# Editing a nanobody against an Aeromonas ParE-like toxin

The starting design is a 125-residue nanobody set against a helix and a strand of a ParE-like toxin domain-containing protein from Aeromonas. All structures and binding outcomes here are computed, not measured.

Target sequence: MRGLMDNTTKGNAMDGFRCIGRIPAAIQEKAASLLTSQRPRRLTHCRADVIDVGLRYRLFRPLKSREFQLMTHERYNTAVSRNRR

Starting nanobody: EVQLVESGGGLVEAGGSLRLSCVASGLTSGILIMAWFRQVPGQEREFVSHISLSDGSTYYADSVKGRFTISRDNAKNAMYLQMNELKPDDTAVYYCAALKDLEDEFGQPVVKSFWGQGTQVTVSS

The two are predicted to dock like this:
Amino acid sequence: MRGLMDNTTKGNAMDGFRCIGRIPAAIQEKAASLLTSQRPRRLTHCRADVIDVGLRYRLFRPLKSREFQLMTHERYNTAVSRNRR
Amino acid sequence: EVQLVESGGGLVEAGGSLRLSCVASGLTSGILIMAWFRQVPGQEREFVSHISLSDGSTYYADSVKGRFTISRDNAKNAMYLQMNELKPDDTAVYYCAALKDLEDEFGQPVVKSFWGQGTQVTVSS
């Protein structure tokens, strides 16, 4: 049945996220909570979705990717620059 | 791997109630969040509610607050969604999901989602 879910399902929490660099466990738990409950904001200029995780962390997903990347705000700034249109 | 099976869906008149169940089996260690989503054909999957397994905190979409209650039975590895004051707009396939803490091939933390097959809820007017 996994194929049916994959074919018809879009939206948040499709594949979860991977951590980029060292991320505290409490931030990982907060990110999991936000990934289920929040609608990502779309960054049209860099074709990606983002969810803020507090002030210093971000869930970032280029539209081509199925999973989010959880990273520090500093790494996010670099990822946004690389993914510009 | 973890398997999720939903039950409790059906046909109910507007204003009625249903209780959905989700039973987790298999490799259930590491689950951080259990959640309910719903989907109407042709639309994106919509968040309904979640419960944190670490502290029991709950969260609801605005459209269901005050009508739906999520709960968990640790002894049965089960999660429930009590749906009261049902409306025709609540008609959808309801999916149970779990976000589980794992490690990637390099031993780094990754969180992945797992989904049940869904249960149909139909609310007639």

Numbering is sequential along each chain, not an antibody scheme. The binder's Ile33, Phe37, Phe47, His50, Tyr59 and Leu99 cover the target helix from Ala32 to Ser37. Its third binding loop, CDR3, follows the strand: Pro109 and Val111 form backbone hydrogen bonds with target Cys19 and Phe17, and Asp104 forms a salt bridge with target Arg18.

Every edit is made in the binder, and each variant is compared with the parent sequence, the best design so far.

## Glycine in place of Asp55, Leu99 and Asp101, isoleucine in place of Glu103

Leu99 rests on target Ala32 and Thr36, Asp101 grazes target Gln28, and the other two make no steady contact. What is the verdict on these edits?

Strongly detrimental, by prediction. The variant cannot be placed reliably on the target. Lost leucine packing and a floppier CDR3 are plausible causes, but no edit can be singled out.

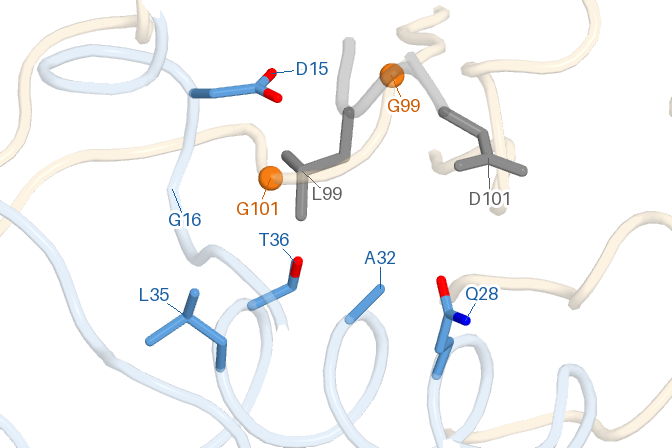
Glycine in place of Leu99 and Asp101 near target Gln28, Ala32 and Thr36, with old side chains gray, new ones orange and target residues blue. These views use one predicted model apiece and draw its polar contacts as dashes; some don't hold up in repeat predictions, and the text doesn't count them.

## Phenylalanine in place of Ser113

Ser113, in CDR3, hydrogen-bonds to the backbone of target Met14. Does phenylalanine here do anything to binding?

Yes, it strengthens predicted binding, and this variant becomes the parent sequence. The ring nestles among target Met14, Gly16, Leu35 and Thr36. Burying this largely nonpolar patch probably outweighs the lost hydrogen bond.

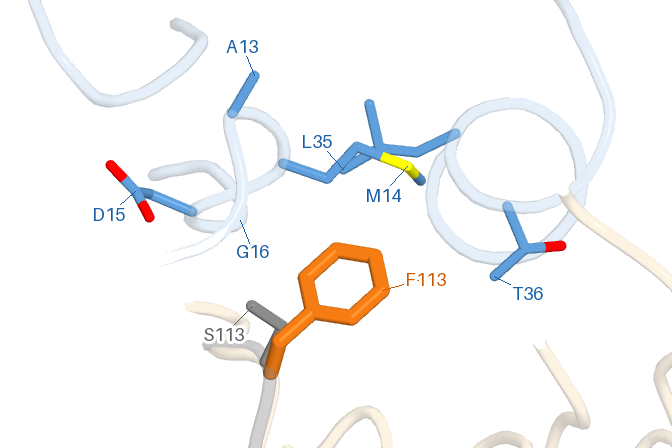
Phenylalanine in place of Ser113, with target Met14, Gly16, Leu35 and Thr36.

## Asparagine in place of Pro109

Pro109 lies against target Cys19 and pairs with its backbone. How would you characterise binding with asparagine here?

Essentially unchanged in the prediction, so proline stays. Asparagine keeps both contacts, presumably because the backbone pairing does not need the proline ring.

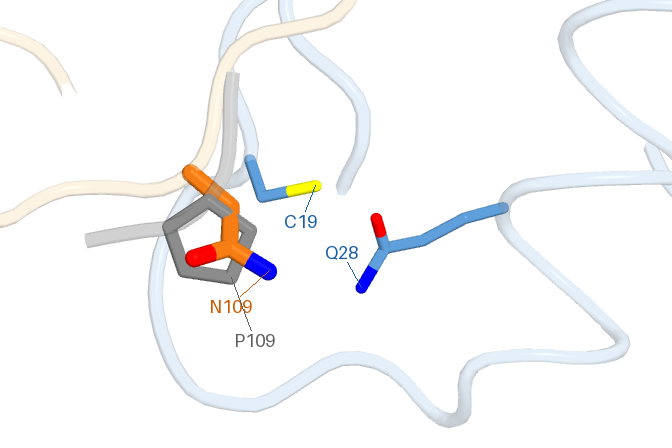
Asparagine in place of Pro109, with target Cys19 and Gln28.

## Glutamine in place of Phe113

Phe113 sits among target Met14, Gly16, Leu35 and Thr36. What is the verdict on glutamine?

Strongly detrimental to predicted binding, so phenylalanine stays. Glutamine touches target Asp15 instead, the binder shifts, and its Phe37 loses contact with target Met14. A flexible polar amide seems a poor substitute for a ring on this patch.

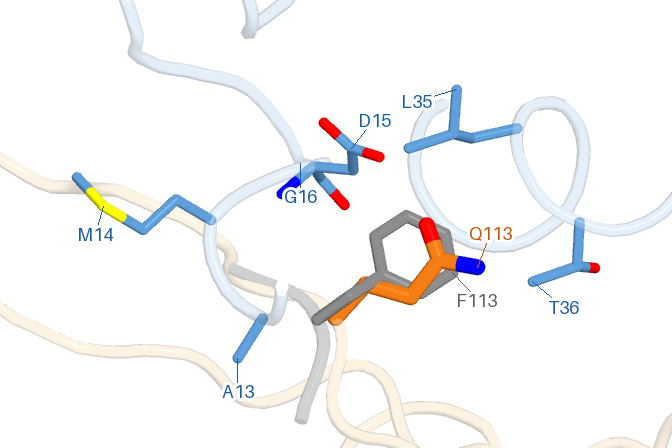
Glutamine in place of Phe113, with target Met14, Asp15, Leu35 and Thr36.

## Tryptophan in place of Leu53

Leu53, in CDR2, has no steady target contact. Does tryptophan do anything at all?

Not really: it is predicted to be neutral and is not kept. Even this large ring only brushes target Glu29, probably burying too little surface to matter.

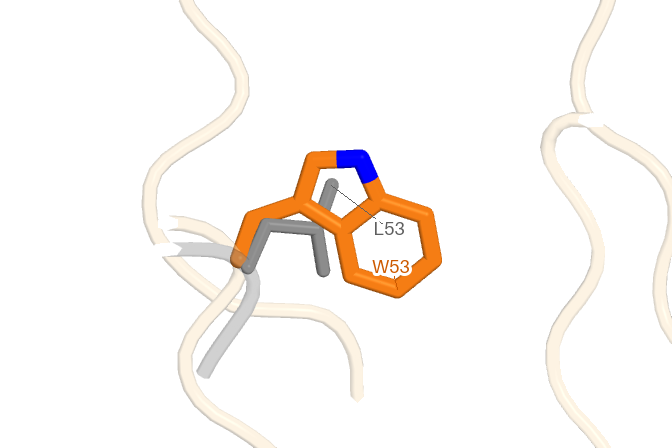
Tryptophan in place of Leu53, with no target residue close enough to draw.

## Threonine in place of Ser54

Ser54, in CDR2, just reaches target Glu29. How does binding fare with threonine?

Predicted binding is about the same, and serine stays. The binder shifts and its Pro109 meets target Gln28, but threonine still only skims Glu29, so the extra methyl group seems to add little.

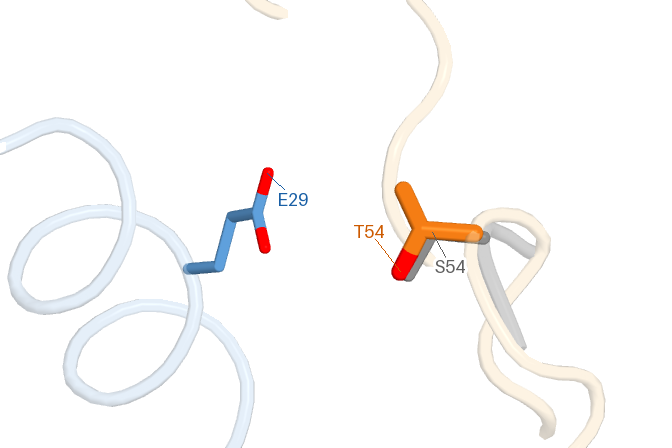
Threonine in place of Ser54, beside target Glu29.

## Glutamine in place of His50 and Leu99, leucine in place of Val111, tyrosine in place of Phe113

His50 hydrogen-bonds to target Ser33 and Thr36, Leu99 covers target Ala32 and Thr36, Val111 pairs with target Phe17, and Phe113 fills the patch by target Leu35. What is the verdict on changing them together?

Strongly detrimental, as computed, and nothing is kept. No dependable binding position emerges. Adding polarity and changing shape at several central contacts may spoil the fit, but the effects cannot be separated.

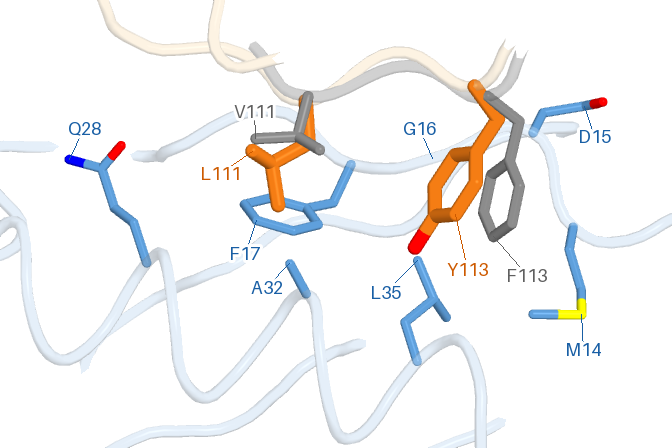
Tyrosine in place of Phe113 and leucine in place of Val111, laid onto the parent's pose near target Met14, Phe17 and Leu35.

## Arginine in place of Ser52

Ser52, in CDR2, makes no lasting contact with the target. Does arginine make any difference?

Yes, it strengthens modelled binding and joins the parent sequence. Arginine lies along target Glu29 and hydrogen-bonds to target Ser33, which loses its bond to binder His50. Binder Pro109 also gains contact with target Gln28. The long side chain probably spans a gap that serine cannot, and its positive charge may suit the nearby glutamate.

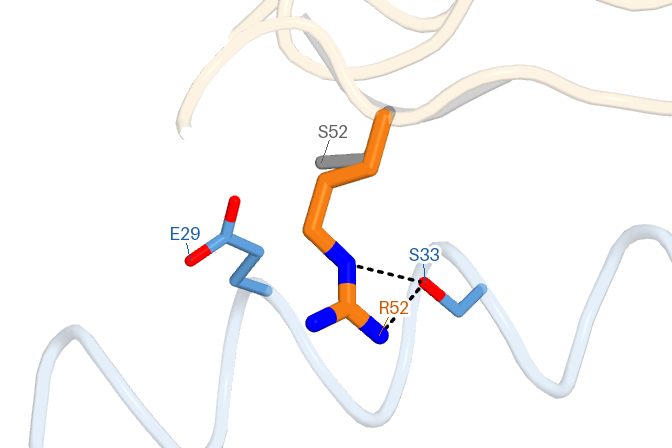
Arginine in place of Ser52, with target Glu29 and Ser33.

## Asparagine in place of Arg52, lysine in place of Ser54, glutamine in place of Asp104, tryptophan in place of Phe114

Arg52 contacts target Glu29 and Ser33, Ser54 now hydrogen-bonds to that glutamate, Asp104 pairs with target Arg18, and Phe114 has no steady contact. How would you characterise the outcome?

Impaired binding is predicted, and the parent sequence stands. Lysine forms a salt bridge with target Glu29, but asparagine scarcely reaches Ser33, the bridge to Arg18 disappears, and tryptophan finds no partner. The binder shifts, losing packing at Leu99 and Pro109. Together these losses apparently outweigh the new charge pair.

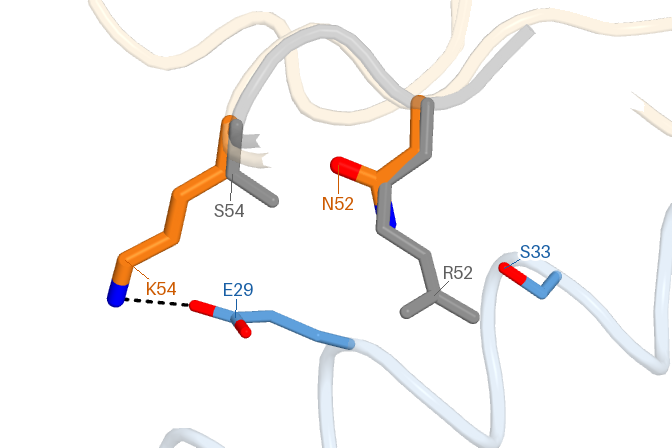
Asparagine in place of Arg52 and lysine in place of Ser54, with target Glu29 and Ser33.

## Valine in place of Ile33, phenylalanine in place of His50, threonine in place of Ser54, isoleucine in place of Asp104

Ile33, in CDR1, touches target Ala32 and Ser33. His50, Ser54 and Asp104 make polar links to target Thr36, Glu29 and Arg18 respectively. What is the verdict on this set?

Detrimental in the prediction, so it is dropped. Valine, phenylalanine and threonine all touch the helix, but those polar links vanish, and the shifted binder loses packing at Arg52, Leu99 and Pro109. Nonpolar contact seems not to compensate for the matched polar pairs.

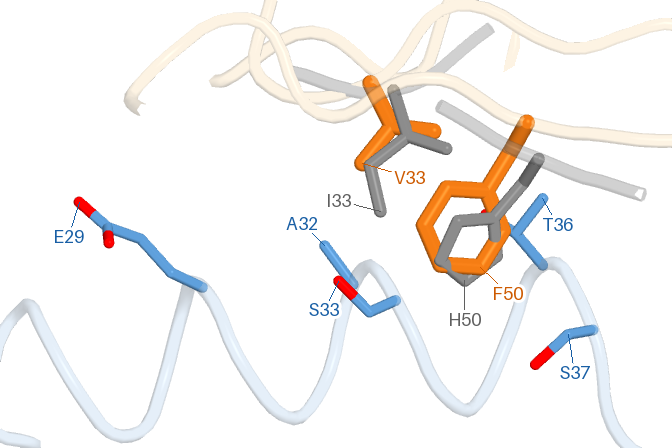
Phenylalanine in place of His50 and valine in place of Ile33, with target Ala32, Ser33, Thr36 and Ser37.

## Arginine in place of Gln108

Gln108, in CDR3, grazes target Gly21. Does arginine do anything to binding?

Not really: the computed effect is neutral, and glutamine stays. Arginine finds no steady partner, so little seems to be lost or gained.

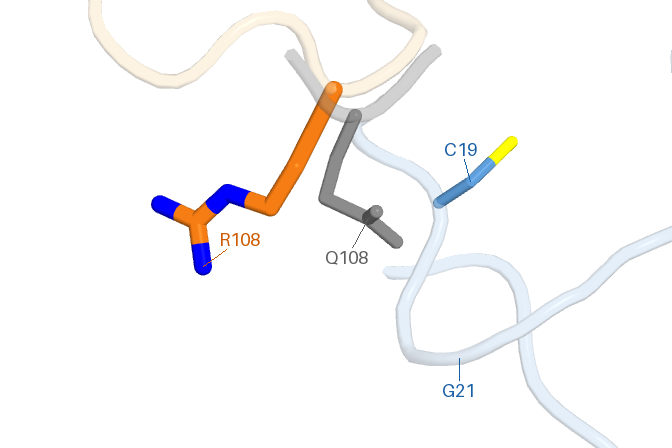
Arginine in place of Gln108, with target Cys19 and Gly21.

## Valine in place of Ile33, tyrosine in place of Arg52, glycine in place of Leu99, glutamine in place of Pro109

Ile33, Arg52 and Leu99 together cover target Glu29, Ala32, Ser33 and Thr36, while Pro109 touches target Cys19 and Gln28. How does binding fare?

It is predicted to be severely impaired, and the parent sequence stands. The binder shifts and gains hydrogen bonds, including one from Gln109 to target Gln28. However, glycine loses the helix, valine touches only target Ala32, and tyrosine holds target Ser33 but not Glu29. Thinner coverage of the helix is a likely cause.

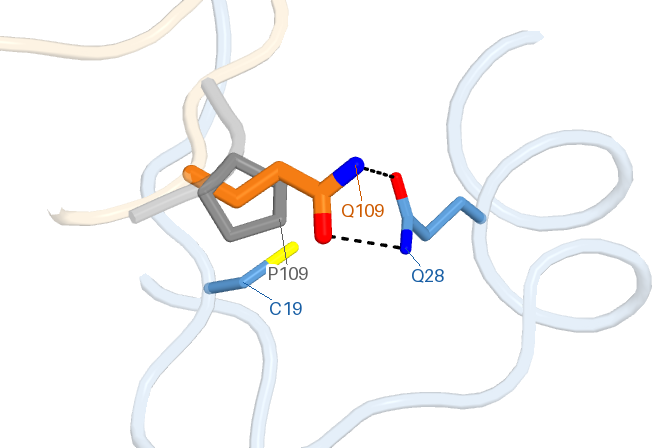
Glutamine in place of Pro109, with target Cys19 and Gln28.

## Valine in place of Ile33, serine in place of Asp101, isoleucine in place of Glu103, asparagine in place of Pro109

Ile33 rests on target Ala32 and Ser33, Asp101 skims target Gln28, Glu103 has no steady contact, and Pro109 meets target Cys19 and Gln28. What is the verdict on this combination?

Beneficial, by prediction, and all four edits enter the parent sequence. Serine and asparagine both hydrogen-bond to target Gln28, and the pairing with Cys19 survives. Valine keeps the old helix contacts, while Ile103 finds no partner. The binder shifts, bringing its Leu32 onto target Gln28 and Glu29 and letting His50 bond to the backbone of target Ser33.

Closer engagement of the Gln28 amide may explain the gain, but the credit belongs to the set: asparagine alone is neutral in an earlier variant.

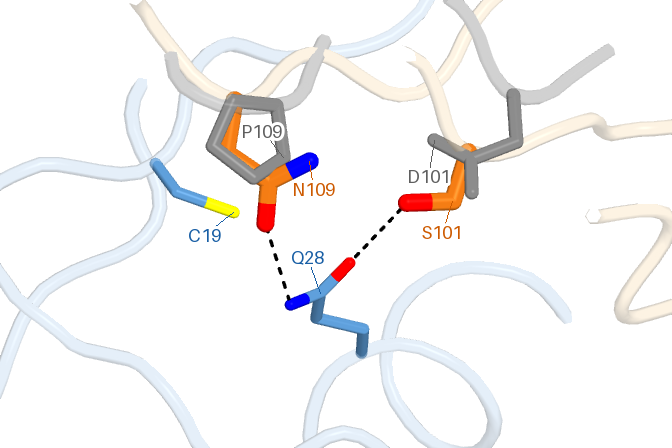
Asparagine in place of Pro109 and serine in place of Asp101, with target Cys19 and Gln28.

## Tyrosine in place of Arg52

Arg52 lies against target Glu29 and Ser33, hydrogen-bonding to the latter. Does tyrosine on its own affect binding?

Yes, it greatly weakens predicted binding, so arginine stays. The ring touches both residues without the hydrogen bond, and binder Ser101 loses its bond to target Gln28. Tyrosine does bond to Ser33 in the earlier combined variant, which also fares badly, so the missing positive charge near Glu29 may matter more.

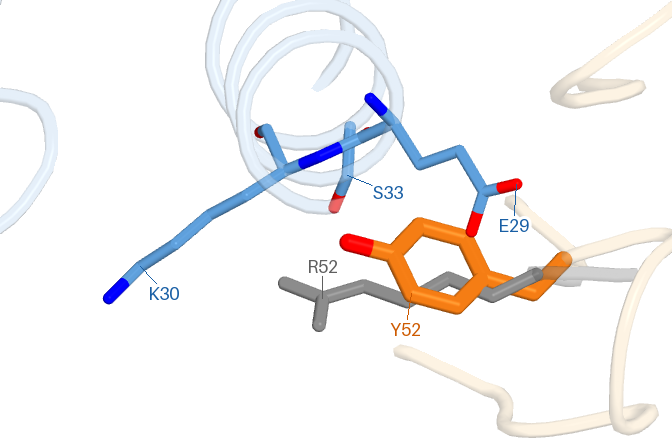
Tyrosine in place of Arg52, with target Glu29, Lys30 and Ser33.

## Methionine in place of Val110

Val110, in CDR3, leans on target Arg18. How would you characterise binding with methionine?

About unchanged, as modelled, and valine stays. Methionine leans on the same arginine, apparently serving equally well. Hydrogen bonds from binder Ser101 to target Gln28 and from binder Gln108 to target Arg18 disappear, suggesting that neither is essential.

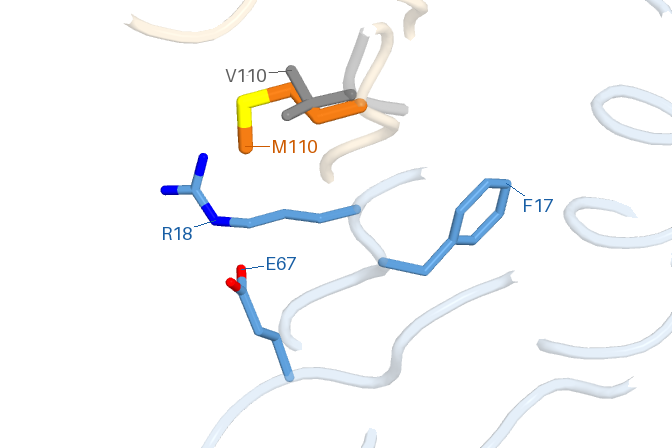
Methionine in place of Val110, with target Phe17, Arg18 and Glu67.

## Glycine in place of Tyr59

Tyr59, in CDR2, rests against target Ser37. What is the verdict on glycine?

Neutral in the prediction, and tyrosine stays. The contact disappears with the ring, so it probably contributes little.

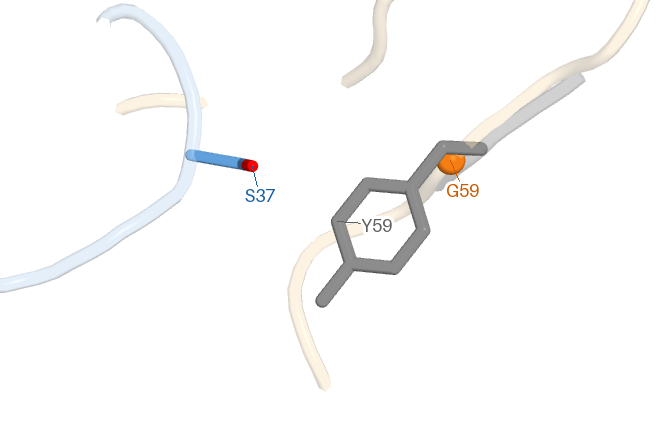
Glycine in place of Tyr59, beside target Ser37.

## Proline in place of Val110

Val110 touches target Arg18 and lies between the binder residues that pair with the strand. Does proline do anything here?

Yes, it weakens computed binding and is not kept. Proline still touches Arg18, and binder Lys112 gains a salt bridge with target Glu67, but binder Leu32 and Ser101 lose their contacts with target Gln28. Methionine loses those too without penalty, so proline's constrained backbone, poorly suited to strands, is the likelier cause.

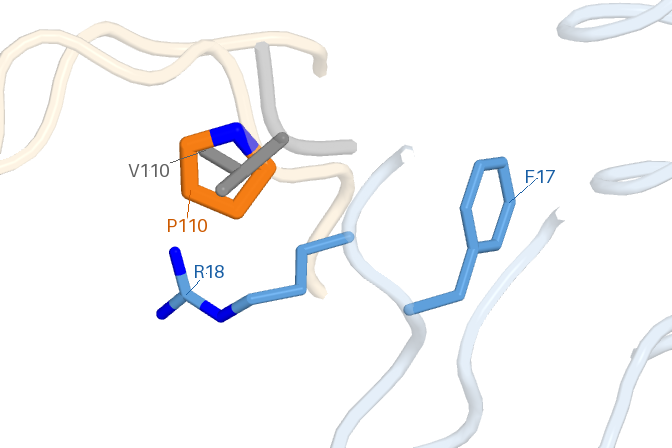
Proline in place of Val110, with target Phe17 and Arg18.

## Isoleucine in place of Leu53

Leu53 now lightly touches target Glu29. How does binding fare with isoleucine?

Predicted binding is essentially unchanged, and leucine stays. Isoleucine makes the same glancing contact, which suggests, as tryptophan does, that this position is peripheral.

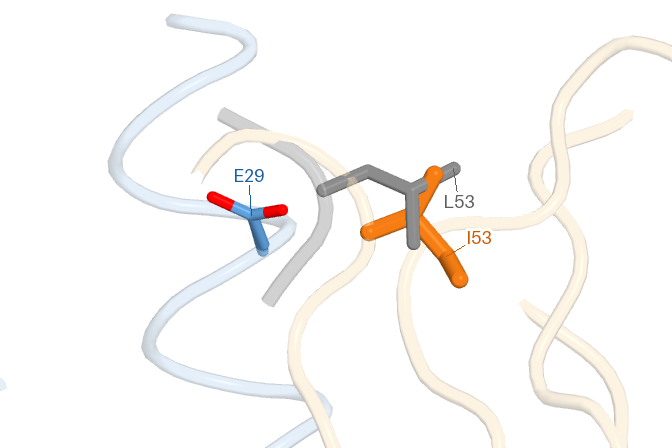
Isoleucine in place of Leu53, beside target Glu29.

## Which design comes out best?

The best design carries Val33, Arg52, Ser101, Ile103, Asn109 and Phe113. It is predicted to bind far better than the starting design, with a confidently modelled interface.

Final sequence: EVQLVESGGGLVEAGGSLRLSCVASGLTSGILVMAWFRQVPGQEREFVSHIRLSDGSTYYADSVKGRFTISRDNAKNAMYLQMNELKPDDTAVYYCAALKSLIDEFGQNVVKFFWGQGTQVTVSS

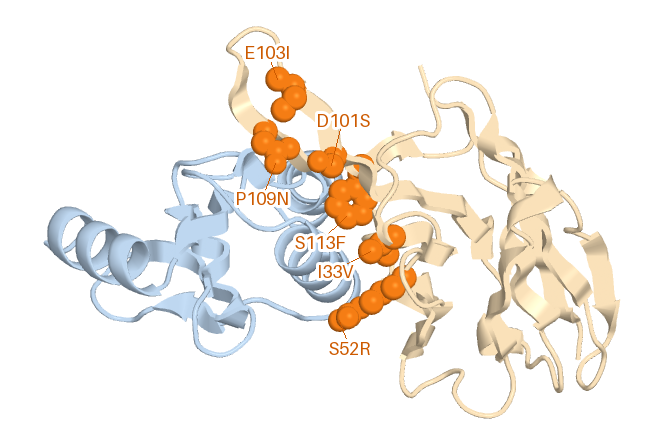
The whole final complex, with the target pale blue, the binder pale orange and side chains that differ from the start as orange spheres.

## What does this target want from a binder?

The predictions most clearly favor two binder residues, each supported by single edits. Phenylalanine at 113 covers the patch around target Met14 and Leu35, and arginine at 52 brings a long, positive hydrogen-bond donor to target Glu29 and Ser33.

On the weaker evidence of combined edits, they favor small, neutral polar residues at 101 and 109 facing target Gln28. The same kind of evidence supports keeping Leu99 on the target helix, His50 bonded to target Thr36, and Asp104 paired with target Arg18. The backbone at binder positions 109 and 111 holds the target strand in the best model.

The predictions argue against glutamine at 113, tyrosine at 52, proline at 110, and combinations that remove Leu99 or several polar links. Binder positions 53, 59 and 108 tolerate the edits tried, as do 54 with threonine and 110 with methionine, but none of these offers a predicted gain.